The target is a GAF domain-containing protein from Russulaceae.

Target sequence: MSYTPELLIDGYISQSFSPNSAEEYLHHLLKTNQSGMNQSCQTLLKPDGSGVLFAVRTIPENLSTTPFTQDRDGRPLWLLDYSIVRTGTVIPQALWSPDNATDHRNHVAEAILQMPIFFMQKNGILGLSLNDAINGRCQTLRDARMLAQLGGKTTTHIRIAWPGYNVFKRQVQIRDESPAKNPITIGKFAHHIGRSIEAFLRNLTPNQTRRAEFDRWTIGQGGINPIDIKIIGIIHVSAGSWMPILQLYDVWIF

Starting nanobody, numbered sequentially along its chain: QVQLQESGGGLVQPGGSLRLSCAASGFTLGYFEMSWVRQAPGEGREWVSSIYWGNGLIFYAKSVKGRFTIARDNVKNTLYLLMDSLKSDDTAVYYCAKIDYIFNKEEVSWGQGTQVTVSS

This is the structural model for those sequences.
Amino acid sequence: MSYTPELLIDGYISQSFSPNSAEEYLHHLLKTNQSGMNQSCQTLLKPDGSGVLFAVRTIPENLSTTPFTQDRDGRPLWLLDYSIVRTGTVIPQALWSPDNATDHRNHVAEAILQMPIFFMQKNGILGLSLNDAINGRCQTLRDARMLAQLGGKTTTHIRIAWPGYNVFKRQVQIRDESPAKNPITIGKFAHHIGRSIEAFLRNLTPNQTRRAEFDRWTIGQGGINPIDIKIIGIIHVSAGSWMPILQLYDVWIF
Amino acid sequence: QVQLQESGGGLVQPGGSLRLSCAASGFTLGYFEMSWVRQAPGEGREWVSSIYWGNGLIFYAKSVKGRFTIARDNVKNTLYLLMDSLKSDDTAVYYCAKIDYIFNKEEVSWGQGTQVTVSS
């Protein structure tokens, strides 16, 4: 029988971007990573239910990392999502889509989306503190020295859609200056993400039209302390944009 | 179409209790952020409590924590707010809200509200 691709309702992607948007994102991710007609990408739950795996019959172009594991038939599997660790609130964000959708004659360009990147520590704890990311202290990440799979562009945007604030974006370099234009490492990308969130925090622009229902997401005095922010991972949402998955350290919004 | 119908409001003495209900139709309640928001006379809207999709993470405003309980019945597709130890400051119209995080925006759908009056 078919495995309905299991959006992990308590996963980081669903908790960050709501179940309906997360399901659409997952569908797009799988569709753009299929190779040839009649090949299928399948998702399956990890046996212990702690995450979602992505299996393909052939390795998609632009995947350079070793597969997370293999299924019973030897097919490579990549990690797509993790169940949230309930040590703090995941920040909800409206998933970004290119403005081309405002003209129905313009199709959103079907970019090949790269796999989600999760920042796993060497000690098995998921996430990187914002402070470590800002200061480039990313060497504790298990994959810090691996080249990041960020697609073929030389730059991208980091986008943050924090509730109650206008959407923020910042351009970052994702290839080095060598003649080969090599991808940056996962550690360097984490540093760029940290600096992008720092820039967001220095340029907060509250959204005045929705204040009451989003008051609990206020950043700063009387609200959320930026020191409590943890970067869990990041997802590729369009050809030129990525959105971080953010969780608060041991803070629940009450 | 999406509809939210609040009920259960009324007049109650200080220290009393009420249970508000919000019957949802046109959508599956457990797939969205659901909130109670209140508006006292002459004041802006004040967030009271939220319950999230999935396993139902629950949040309360400081002013009601320990006195109010949000609950969800997915079989009846109904959201509840159980209010105990009511104070005159709780007098307000109480609204049920569905919050949908869609591409590039948040959409909020509101009920029509139910009046709660706490007076002796």
């Amino acid at each position: 029988m078919s495995y309905t691709p299991e959006l992990l309702i308590d996963g980081y992607i669903s908790q960050s971007f709501s179940p309906n948007s997360a399901e659409e994102y997952l569908h797009h991710l799988l569709k753009t990573n299929q190779s040839g007609m009649n090949q299928s990408c399948q998702t399956l739950l990890k046996p212990d239910g702690s995450g979602v795996l992505f299996a393909v019959r052939t390795i998609p172009e632009n995947l350079s990392t070793t597969p997370f594991t293999q299924d019973r038939d030897g097919r490579p599997l990549w990690l797509l999502d993790y169940s949230i660790v309930r040590t703090g609130t995941v920040i909800p964000q409206a998933l970004w889509s290119p403005d081309n959708a405002t003209d129905h004659r313009n199709h959103v360009a079907e970019a090949i989306l790269q796999m989600p990147i999760f920042f796993m520590q060497k000690n098995g704890i998921l996430g990187l503190s914002l402070n470590d990311a800002i200061n480039g202290r990313c060497q504790t990440l298990r994959d810090a020295r691996m080249l990041a799979q960020l697609g073929g562009k030389t730059t991208t945007h980091i986008r943050i859609a924090w509730p109650g604030y206008n959407v923020f974006k910042r351009q970052v370099q994702i290839r080095d200056e060598s003649p080969a234009k090599n991808p940056i490492t996962i550690g360097k990308f984490a540093h760029h993400i940290g600096r992008s969130i720092e820039a967001f925090l220095r340029n907060l622009t509250p959204n005045q039209t929705r204040r009451a229902e989003f008051d609990r997401w206020t950043i700063g005095q009387g609200g959320i302390n930026p020191i409590d922010i943890k970067i869990i991972g990041i997802i590729h949402v369009s050809a030129g944009s990525w959105m971080p998955i953010l969780q608060l350290y041991d803070v629940w919004i009450f | 179409q999406v509809q939210l119908q609040e009920s259960g409001g009324g007049l109650v003495q200080p220290g009393g209790s009420l249970r508000l209900s919000c019957a949802a139709s046109g959508f599956t309640l457990g797939y969205f952020e659901m909130s109670w928001v209140r508006q006292a006379p002459g004041e802006g809207r004040e967030w009271v409590s939220s319950i999230y999709w999935g396993n139902g993470l629950i949040f309360y405003a400081k002013s009601v924590k320990g006195r109010f309980t949000i609950a969800r019945d997915n079989v009846k597709n109904t959201l509840y707010l159980l209010m105990d130890s009511l104070k005159s400051d709780d007098t307000a119209v109480y609204y049920c809200a569905k919050i949908d995080y869609i591409f590039n925006k948040e959409e909020v759908s509101w009920g029509q509200g139910t009046q709660v009056t706490v007076s002796s």

Every structure and every effect on binding here is a computed prediction, not a measurement.

## Mutant 1: positions 55, 58 and 103

Do the binder mutations Asn55 to Arg, Ile58 to Lys and Phe103 to Ile improve predicted binding? Yes, greatly, and this mutant becomes the baseline for the next comparison.

The starting nanobody cannot be placed reliably on the target, but this one can. In CDR3, Ile103 rests against target Leu95 and Ser97, and its branched, nonpolar side chain plausibly suits the leucine. In CDR2, Arg55 makes a backbone hydrogen bond to target Asp10, while Lys58 only grazes target Phe254. The mutations arrive together, so none can claim the gain alone.

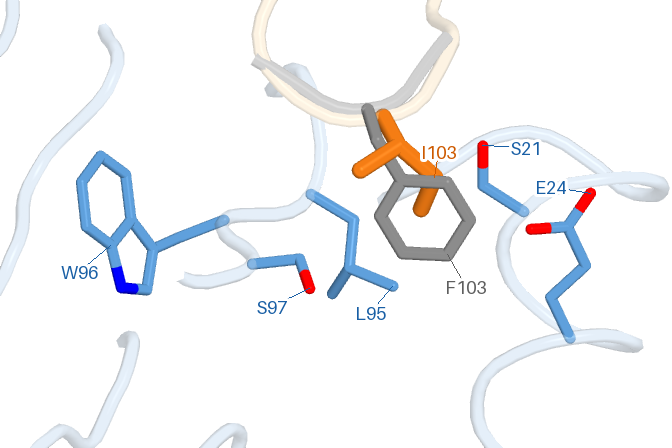
Phe103 to Ile near target Leu95, Trp96 and Ser97, with the old side chain gray, the new one orange and target residues blue. Each close-up shows one of several predicted models, with close polar atoms joined by dashes; the description keeps to bonds found in a majority of the models.

## Mutant 2: position 108

Is Val108 to Thr expected to hurt binding? No, it is predicted to help, and it joins the baseline.

Val108 in CDR3 lies against target Glu213 and Phe214. Threonine is similar in shape but carries a hydroxyl. It stays against Glu213 and forms hydrogen bonds with both that residue and target Arg211, suggesting that this charged patch prefers a polar partner.

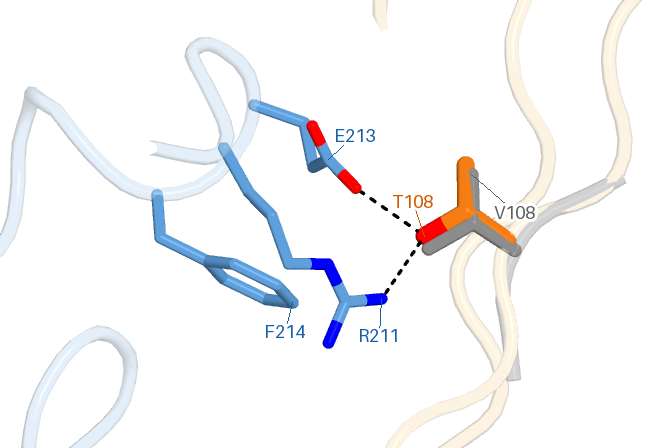
Val108 to Thr beside target Arg211, Glu213 and Phe214.

## Mutant 3: positions 50, 59 and 106

With Ser50 to Tyr, Phe59 to His and Glu106 to Leu, does predicted binding stay the same? No, it falls sharply, and the baseline stands.

In the baseline, binder Ser50 just reaches target Arg216, Phe59 lies against target Thr89, Arg216 and Ile253, and Glu106 meets target Phe214. The mutant has no dependable bound position. Tyrosine may crowd Arg216, or histidine may pack less well than phenylalanine, but the effects cannot be separated.

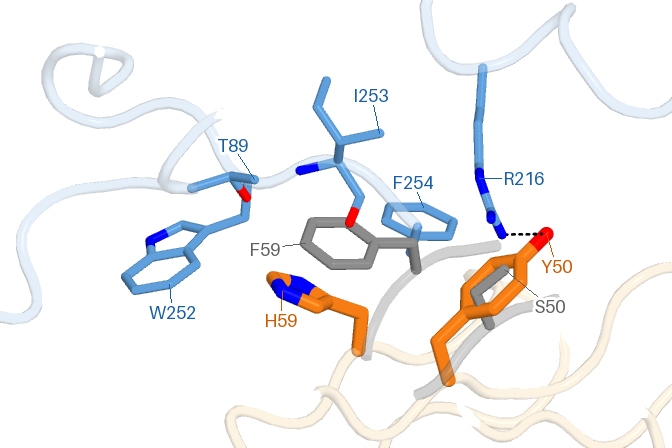
Phe59 to His and Ser50 to Tyr near target Thr89, Arg216 and Ile253.

## Mutant 4: position 104

Does Asn104 to Ile disrupt the modelled association? Yes, severely, so it is discarded.

Asn104 in CDR3 pairs backbone to backbone with target Leu95, nestles against Trp96 and Ser97, and hydrogen-bonds to the Ser97 backbone. With isoleucine, no convincing complex emerges. Isoleucine lacks the amide for that last bond, and its branching may also strain the backbone pairing.

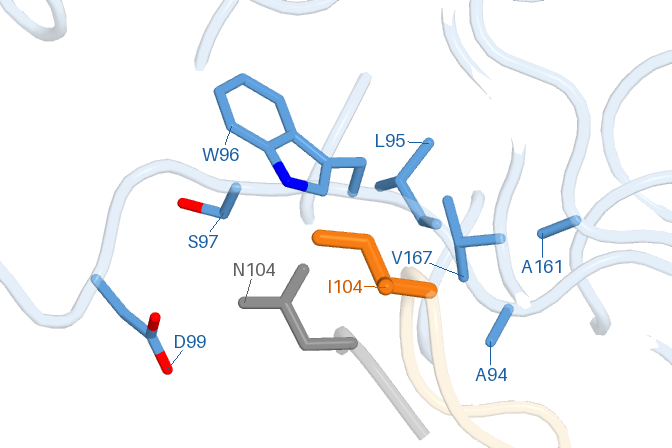
Asn104 to Ile, overlaid on the baseline's pose, beside target Leu95, Trp96 and Ser97.

## Mutant 5: positions 53 and 104

Does pairing Trp53 to His with Asn104 to Ile make a better predicted binder? No, a far poorer one, and neither mutation is kept.

Trp53 in CDR2 hydrogen-bonds to the backbone of target Ser14 and spreads across Gln15, Ser18 and Pro19. Histidine would cover less surface, but the mutant gives no reliable structure to inspect. Since Ile104 already has that effect alone, the cost of His53 remains unknown.

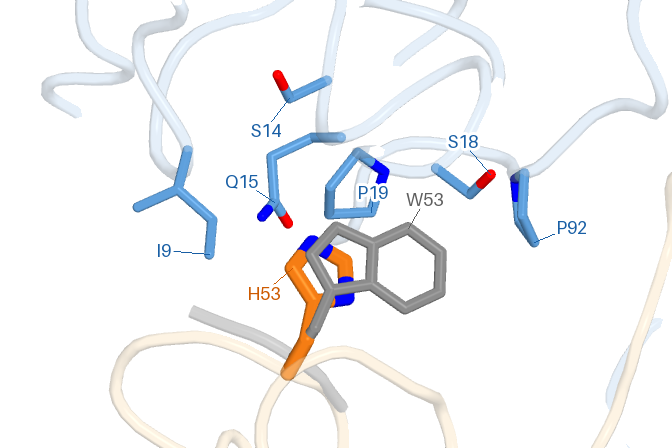
Trp53 to His, overlaid on the baseline's pose, near target Ser14, Gln15, Ser18 and Pro19.

## Mutant 6: positions 55 and 106

Are Arg55 to Asn and Glu106 to Ile an improvement? Yes, predicted binding improves, and both carry forward.

Binder position 55 returns to its original residue and keeps its backbone hydrogen bond to target Asp10, though it leaves target Ile84. Where Glu106 met only target Phe214, Ile106 also reaches Pro163 and makes a backbone hydrogen bond to Arg211. A nonpolar side chain plausibly suits the proline and phenylalanine rings, although neither mutation is tested alone.

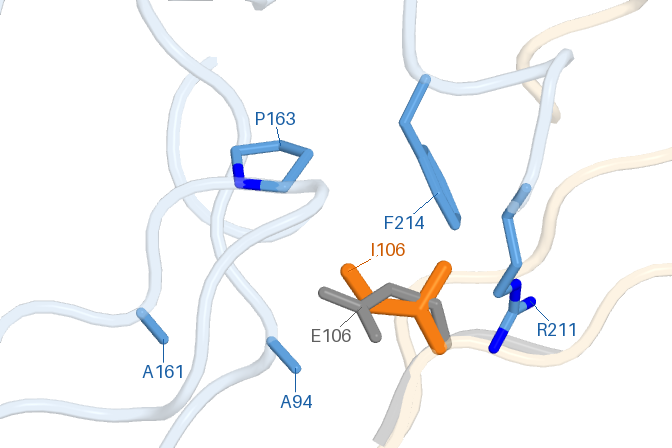
Glu106 to Ile among target Pro163, Arg211 and Phe214.

## Mutant 7: positions 99 and 102

Would Ile99 to Tyr with Ile102 to Lys hurt binding? Yes, predicted binding suffers badly, and the baseline is unchanged.

Locally, little differs: binder residue 99 still meets target Glu213, and residue 102 still skims target Ser21, Ala94 and Leu95. Elsewhere, however, binder Ile106 loses target Pro163, and Thr108 loses its hydrogen bond and packing with Glu213. The added bulk or charge may shift CDR3 enough to loosen those contacts.

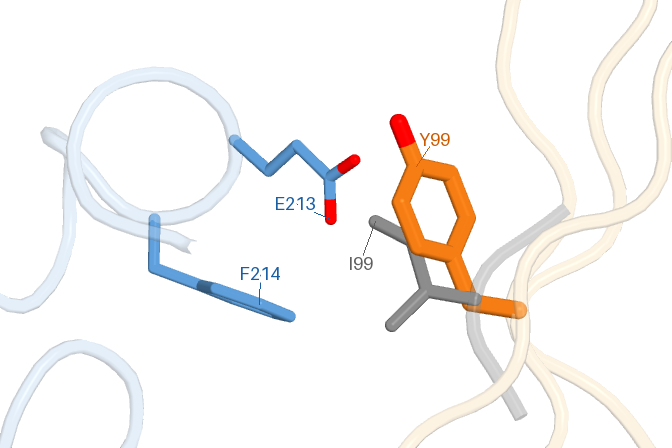
Ile99 to Tyr beside target Glu213 and Phe214.

## Mutant 8: positions 99 and 104

If Ile99 to Tyr and Asn104 to Leu are the only differences, does predicted binding hold steady? No, it drops steeply, and both are set aside.

The baseline has binder Ile99 against target Glu213 and Asn104 along target Leu95, Trp96 and Ser97, whereas the mutant cannot be positioned with confidence. Leucine is close to asparagine in size, but its side chain cannot hydrogen-bond. That fits a need for the amide, though Tyr99 may share the blame.

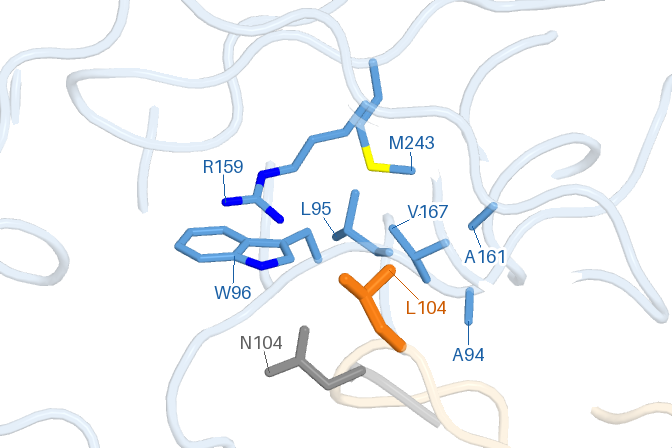
Asn104 to Leu near target Ala94, Leu95 and Trp96.

## Mutant 9: positions 31 and 106

Do Tyr31 to Thr and Ile106 to Trp disrupt the predicted association? Yes, markedly, so the baseline stays.

Tyr31 in CDR1 leans on target Ile9 and Pro19, while threonine only brushes Pro19 and Asn20. Binder Trp106 keeps contact with target Pro163 and Phe214 but loses the backbone hydrogen bond to Arg211. Its large ring may displace the loop, although this mutant alone cannot tell the two losses apart.

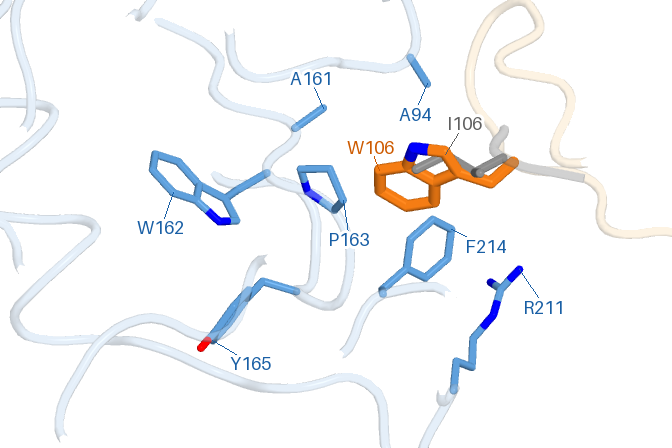
Ile106 to Trp among target Pro163, Arg211 and Phe214.

## Mutant 10: position 31

Does Tyr31 to Val give a better binder than the baseline? No, the two are predicted to be on par, and Tyr31 remains.

Valine gives up target Ile9 and scarcely reaches Pro19, at no evident cost. The tyrosine's packing therefore seems dispensable. This makes Trp106 the likelier problem in the previous mutant, though valine and threonine are not equivalent.

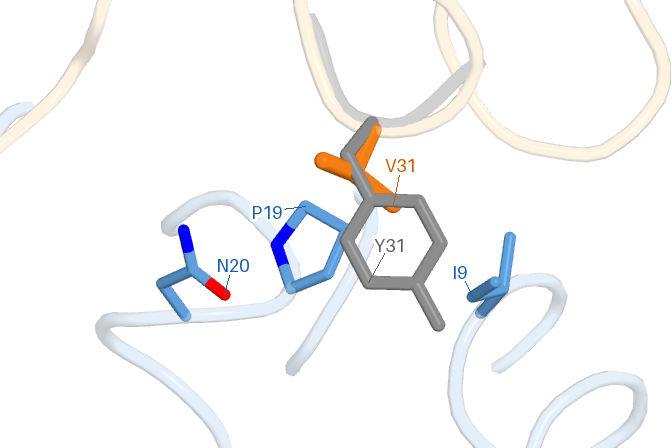
Tyr31 to Val near target Ile9, Pro19 and Asn20.

## Mutant 11: position 52

Does Tyr52 to Trp improve binding? No, predicted binding is neither better nor worse, so the baseline keeps Tyr52.

Both rings at this CDR2 position sit against target Pro92 and Trp217. Tyrosine hydrogen-bonds to Trp217, whereas tryptophan bonds to target Gln15. Similar packing with one hydrogen bond traded for another may explain the tie.

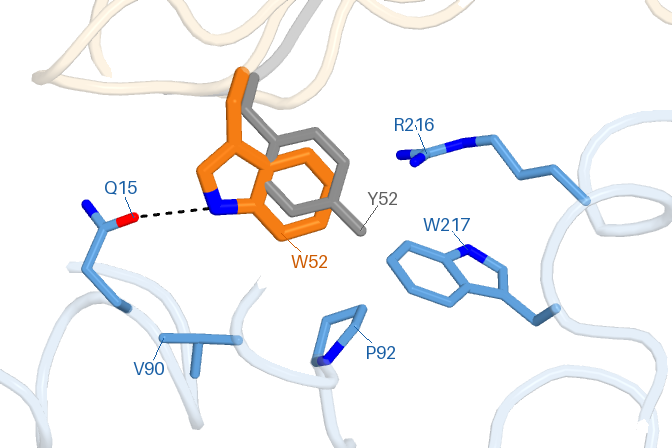
Tyr52 to Trp beside target Gln15, Pro92 and Trp217.

## Mutant 12: positions 102 and 105

Do Ile102 to Ala and Lys105 to Ser harm predicted binding? No, they help, and both enter the baseline.

Before and after, binder residue 102 only skims target Ser21, Ala94 and Leu95, and residue 105 only skims Ala94. The gains appear elsewhere: binder Ile103 now meets target Ser21, and framework Arg45 makes a backbone hydrogen bond to target Arg210. Together, the smaller side chains may let the nanobody settle more closely.

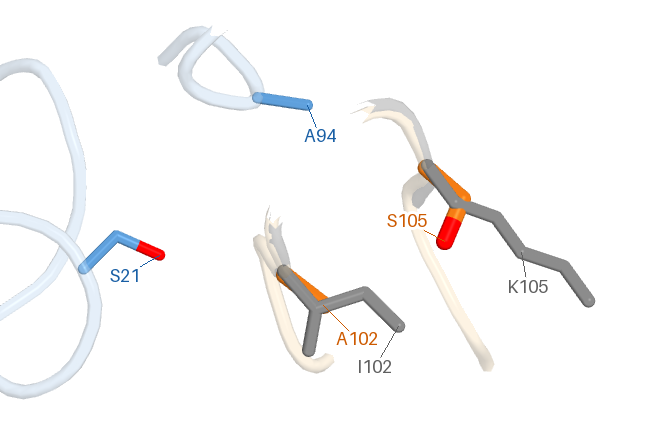
Ile102 to Ala and Lys105 to Ser near target Ser21 and Ala94.

## Mutant 13: positions 101 and 107

Is predicted binding unchanged by Tyr101 to Arg and Glu107 to Asp? No, it decreases greatly, and neither carries forward.

Binder Tyr101 makes backbone hydrogen bonds to target Ser18 and Ser21 and lies against Pro92 and Gln93, while Glu107 hardly reaches target Arg211. The mutant finds no trustworthy placement. Replacing a well-seated ring with a flexible, charged chain is the likelier cause, but Asp107 is not ruled out.

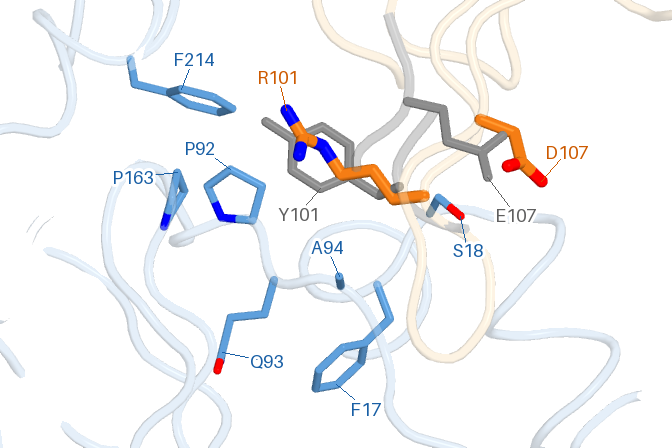
Tyr101 to Arg and Glu107 to Asp with target Ser18, Pro92, Gln93 and Phe214.

## Mutant 14: positions 102 and 104

Do Ala102 to Tyr and Asn104 to Arg upset the modelled association? Yes, severely, and both are dropped.

Again, no reliable complex is predicted. Tyrosine adds bulk where binder Ala102 lightly touches target Ser21, Ala94 and Leu95. Arginine can donate hydrogen bonds but is probably too long to reproduce Asn104's bond to target Ser97. Either change could be responsible.

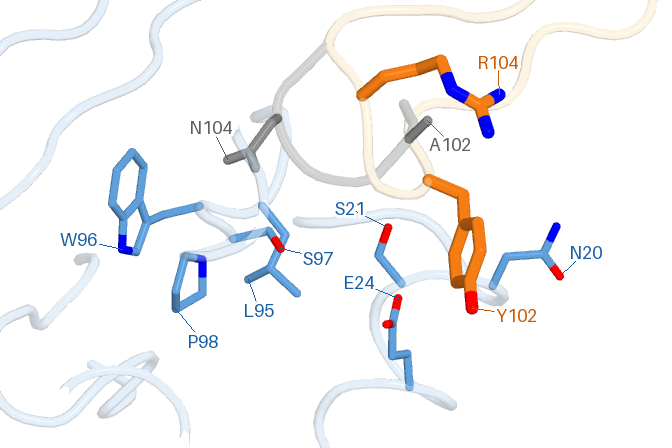
Asn104 to Arg and Ala102 to Tyr near target Ser21, Leu95, Trp96 and Ser97.

## Mutant 15: positions 50, 55 and 108

Do Ser50 to Gly, Asn55 to Ile and Thr108 to Ile make a better predicted binder? No, a much poorer one, and the baseline holds.

Binder Gly50 loses the hydrogen bond that serine now makes to target Arg216. Ile108 touches target Glu213 and Phe214 but lacks threonine's bonds to Arg211 and Glu213. Ile55 keeps its contacts with target Asp10 and adds Arg86. The backbone bonds from binder Arg45 to target Arg210 and from binder Ile106 to target Arg211 also vanish. Extra packing apparently cannot replace this polar network.

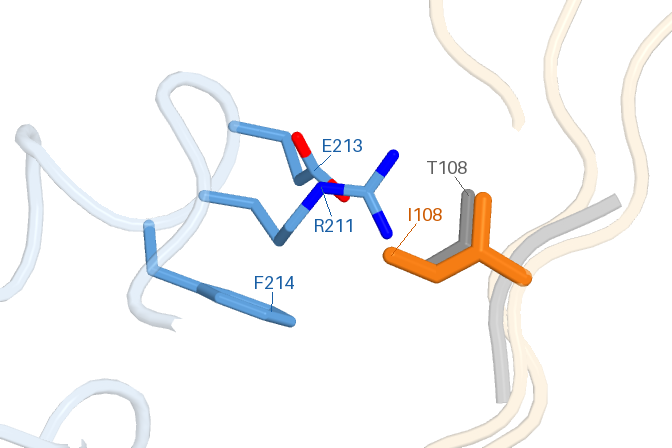
Thr108 to Ile beside target Arg211, Glu213 and Phe214.

## Mutant 16: positions 54, 55 and 103

Are Gly54 to Pro, Asn55 to Tyr and Ile103 to Ala an improvement? No, they bring a large predicted regression and are not kept.

In the baseline, binder Gly54 brushes target Ile9 and Asp10, Asn55 bonds to Asp10, and Ile103 covers target Ser21, Leu95 and Ser97. The mutant's placement is too uncertain to read. Proline may distort the CDR2 turn, tyrosine may crowd it, and alanine probably gives up packing in CDR3.

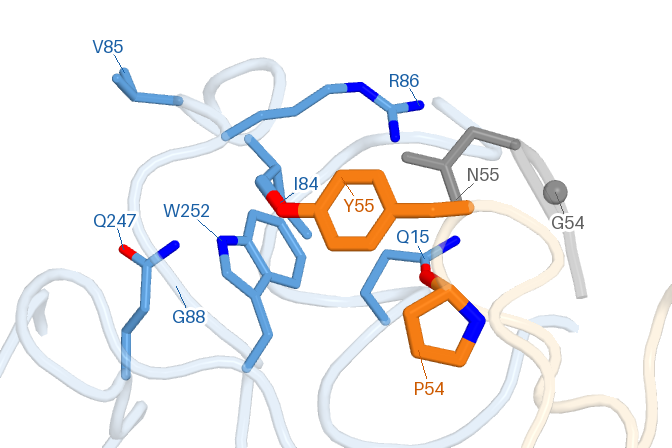
Asn55 to Tyr and Gly54 to Pro near target Gln15, Ile84 and Arg86.

## What the predictions favor

The best design is mutant 12, predicted to bind far better than the start. It carries Ile58 to Lys, Ile102 to Ala, Phe103 to Ile, Lys105 to Ser, Glu106 to Ile and Val108 to Thr.

Final sequence: QVQLQESGGGLVQPGGSLRLSCAASGFTLGYFEMSWVRQAPGEGREWVSSIYWGNGLKFYAKSVKGRFTIARDNVKNTLYLLMDSLKSDDTAVYYCAKIDYAINSIETSWGQGTQVTVSS

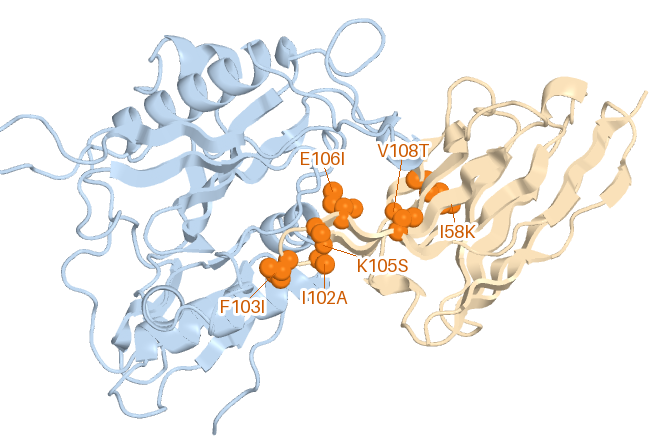
The whole final complex, with the target pale blue, the binder pale orange and side chains that differ from the start as orange spheres.

In CDR3, the predictions favor a ring at 101 against target Pro92 and Gln93, an aliphatic side chain at 103 against target Leu95, and asparagine at 104 bonding to the target backbone. They also favor a medium-sized nonpolar residue at 106, beside target Pro163 and Phe214, and small residues at 102 and 105. At 108, a small hydroxyl-bearing side chain suits target Arg211 and Glu213. The evidence is firmest for Asn104 and Thr108, where single mutations isolate the effect.

In CDR2, the modelled interface uses aromatic residues at 52, 53 and 59, while binder Ser50 hydrogen-bonds to target Arg216, which also forms a salt bridge with Glu33 of CDR1. Tryptophan is tolerated at binder position 52, as is valine at 31.

Above all, the predictions argue against replacing Asn104. With less certainty, because the mutations came in groups, they also disfavor large rings at binder positions 99 and 106, a positive charge at 101, and removing the hydroxyls at 50 and 108.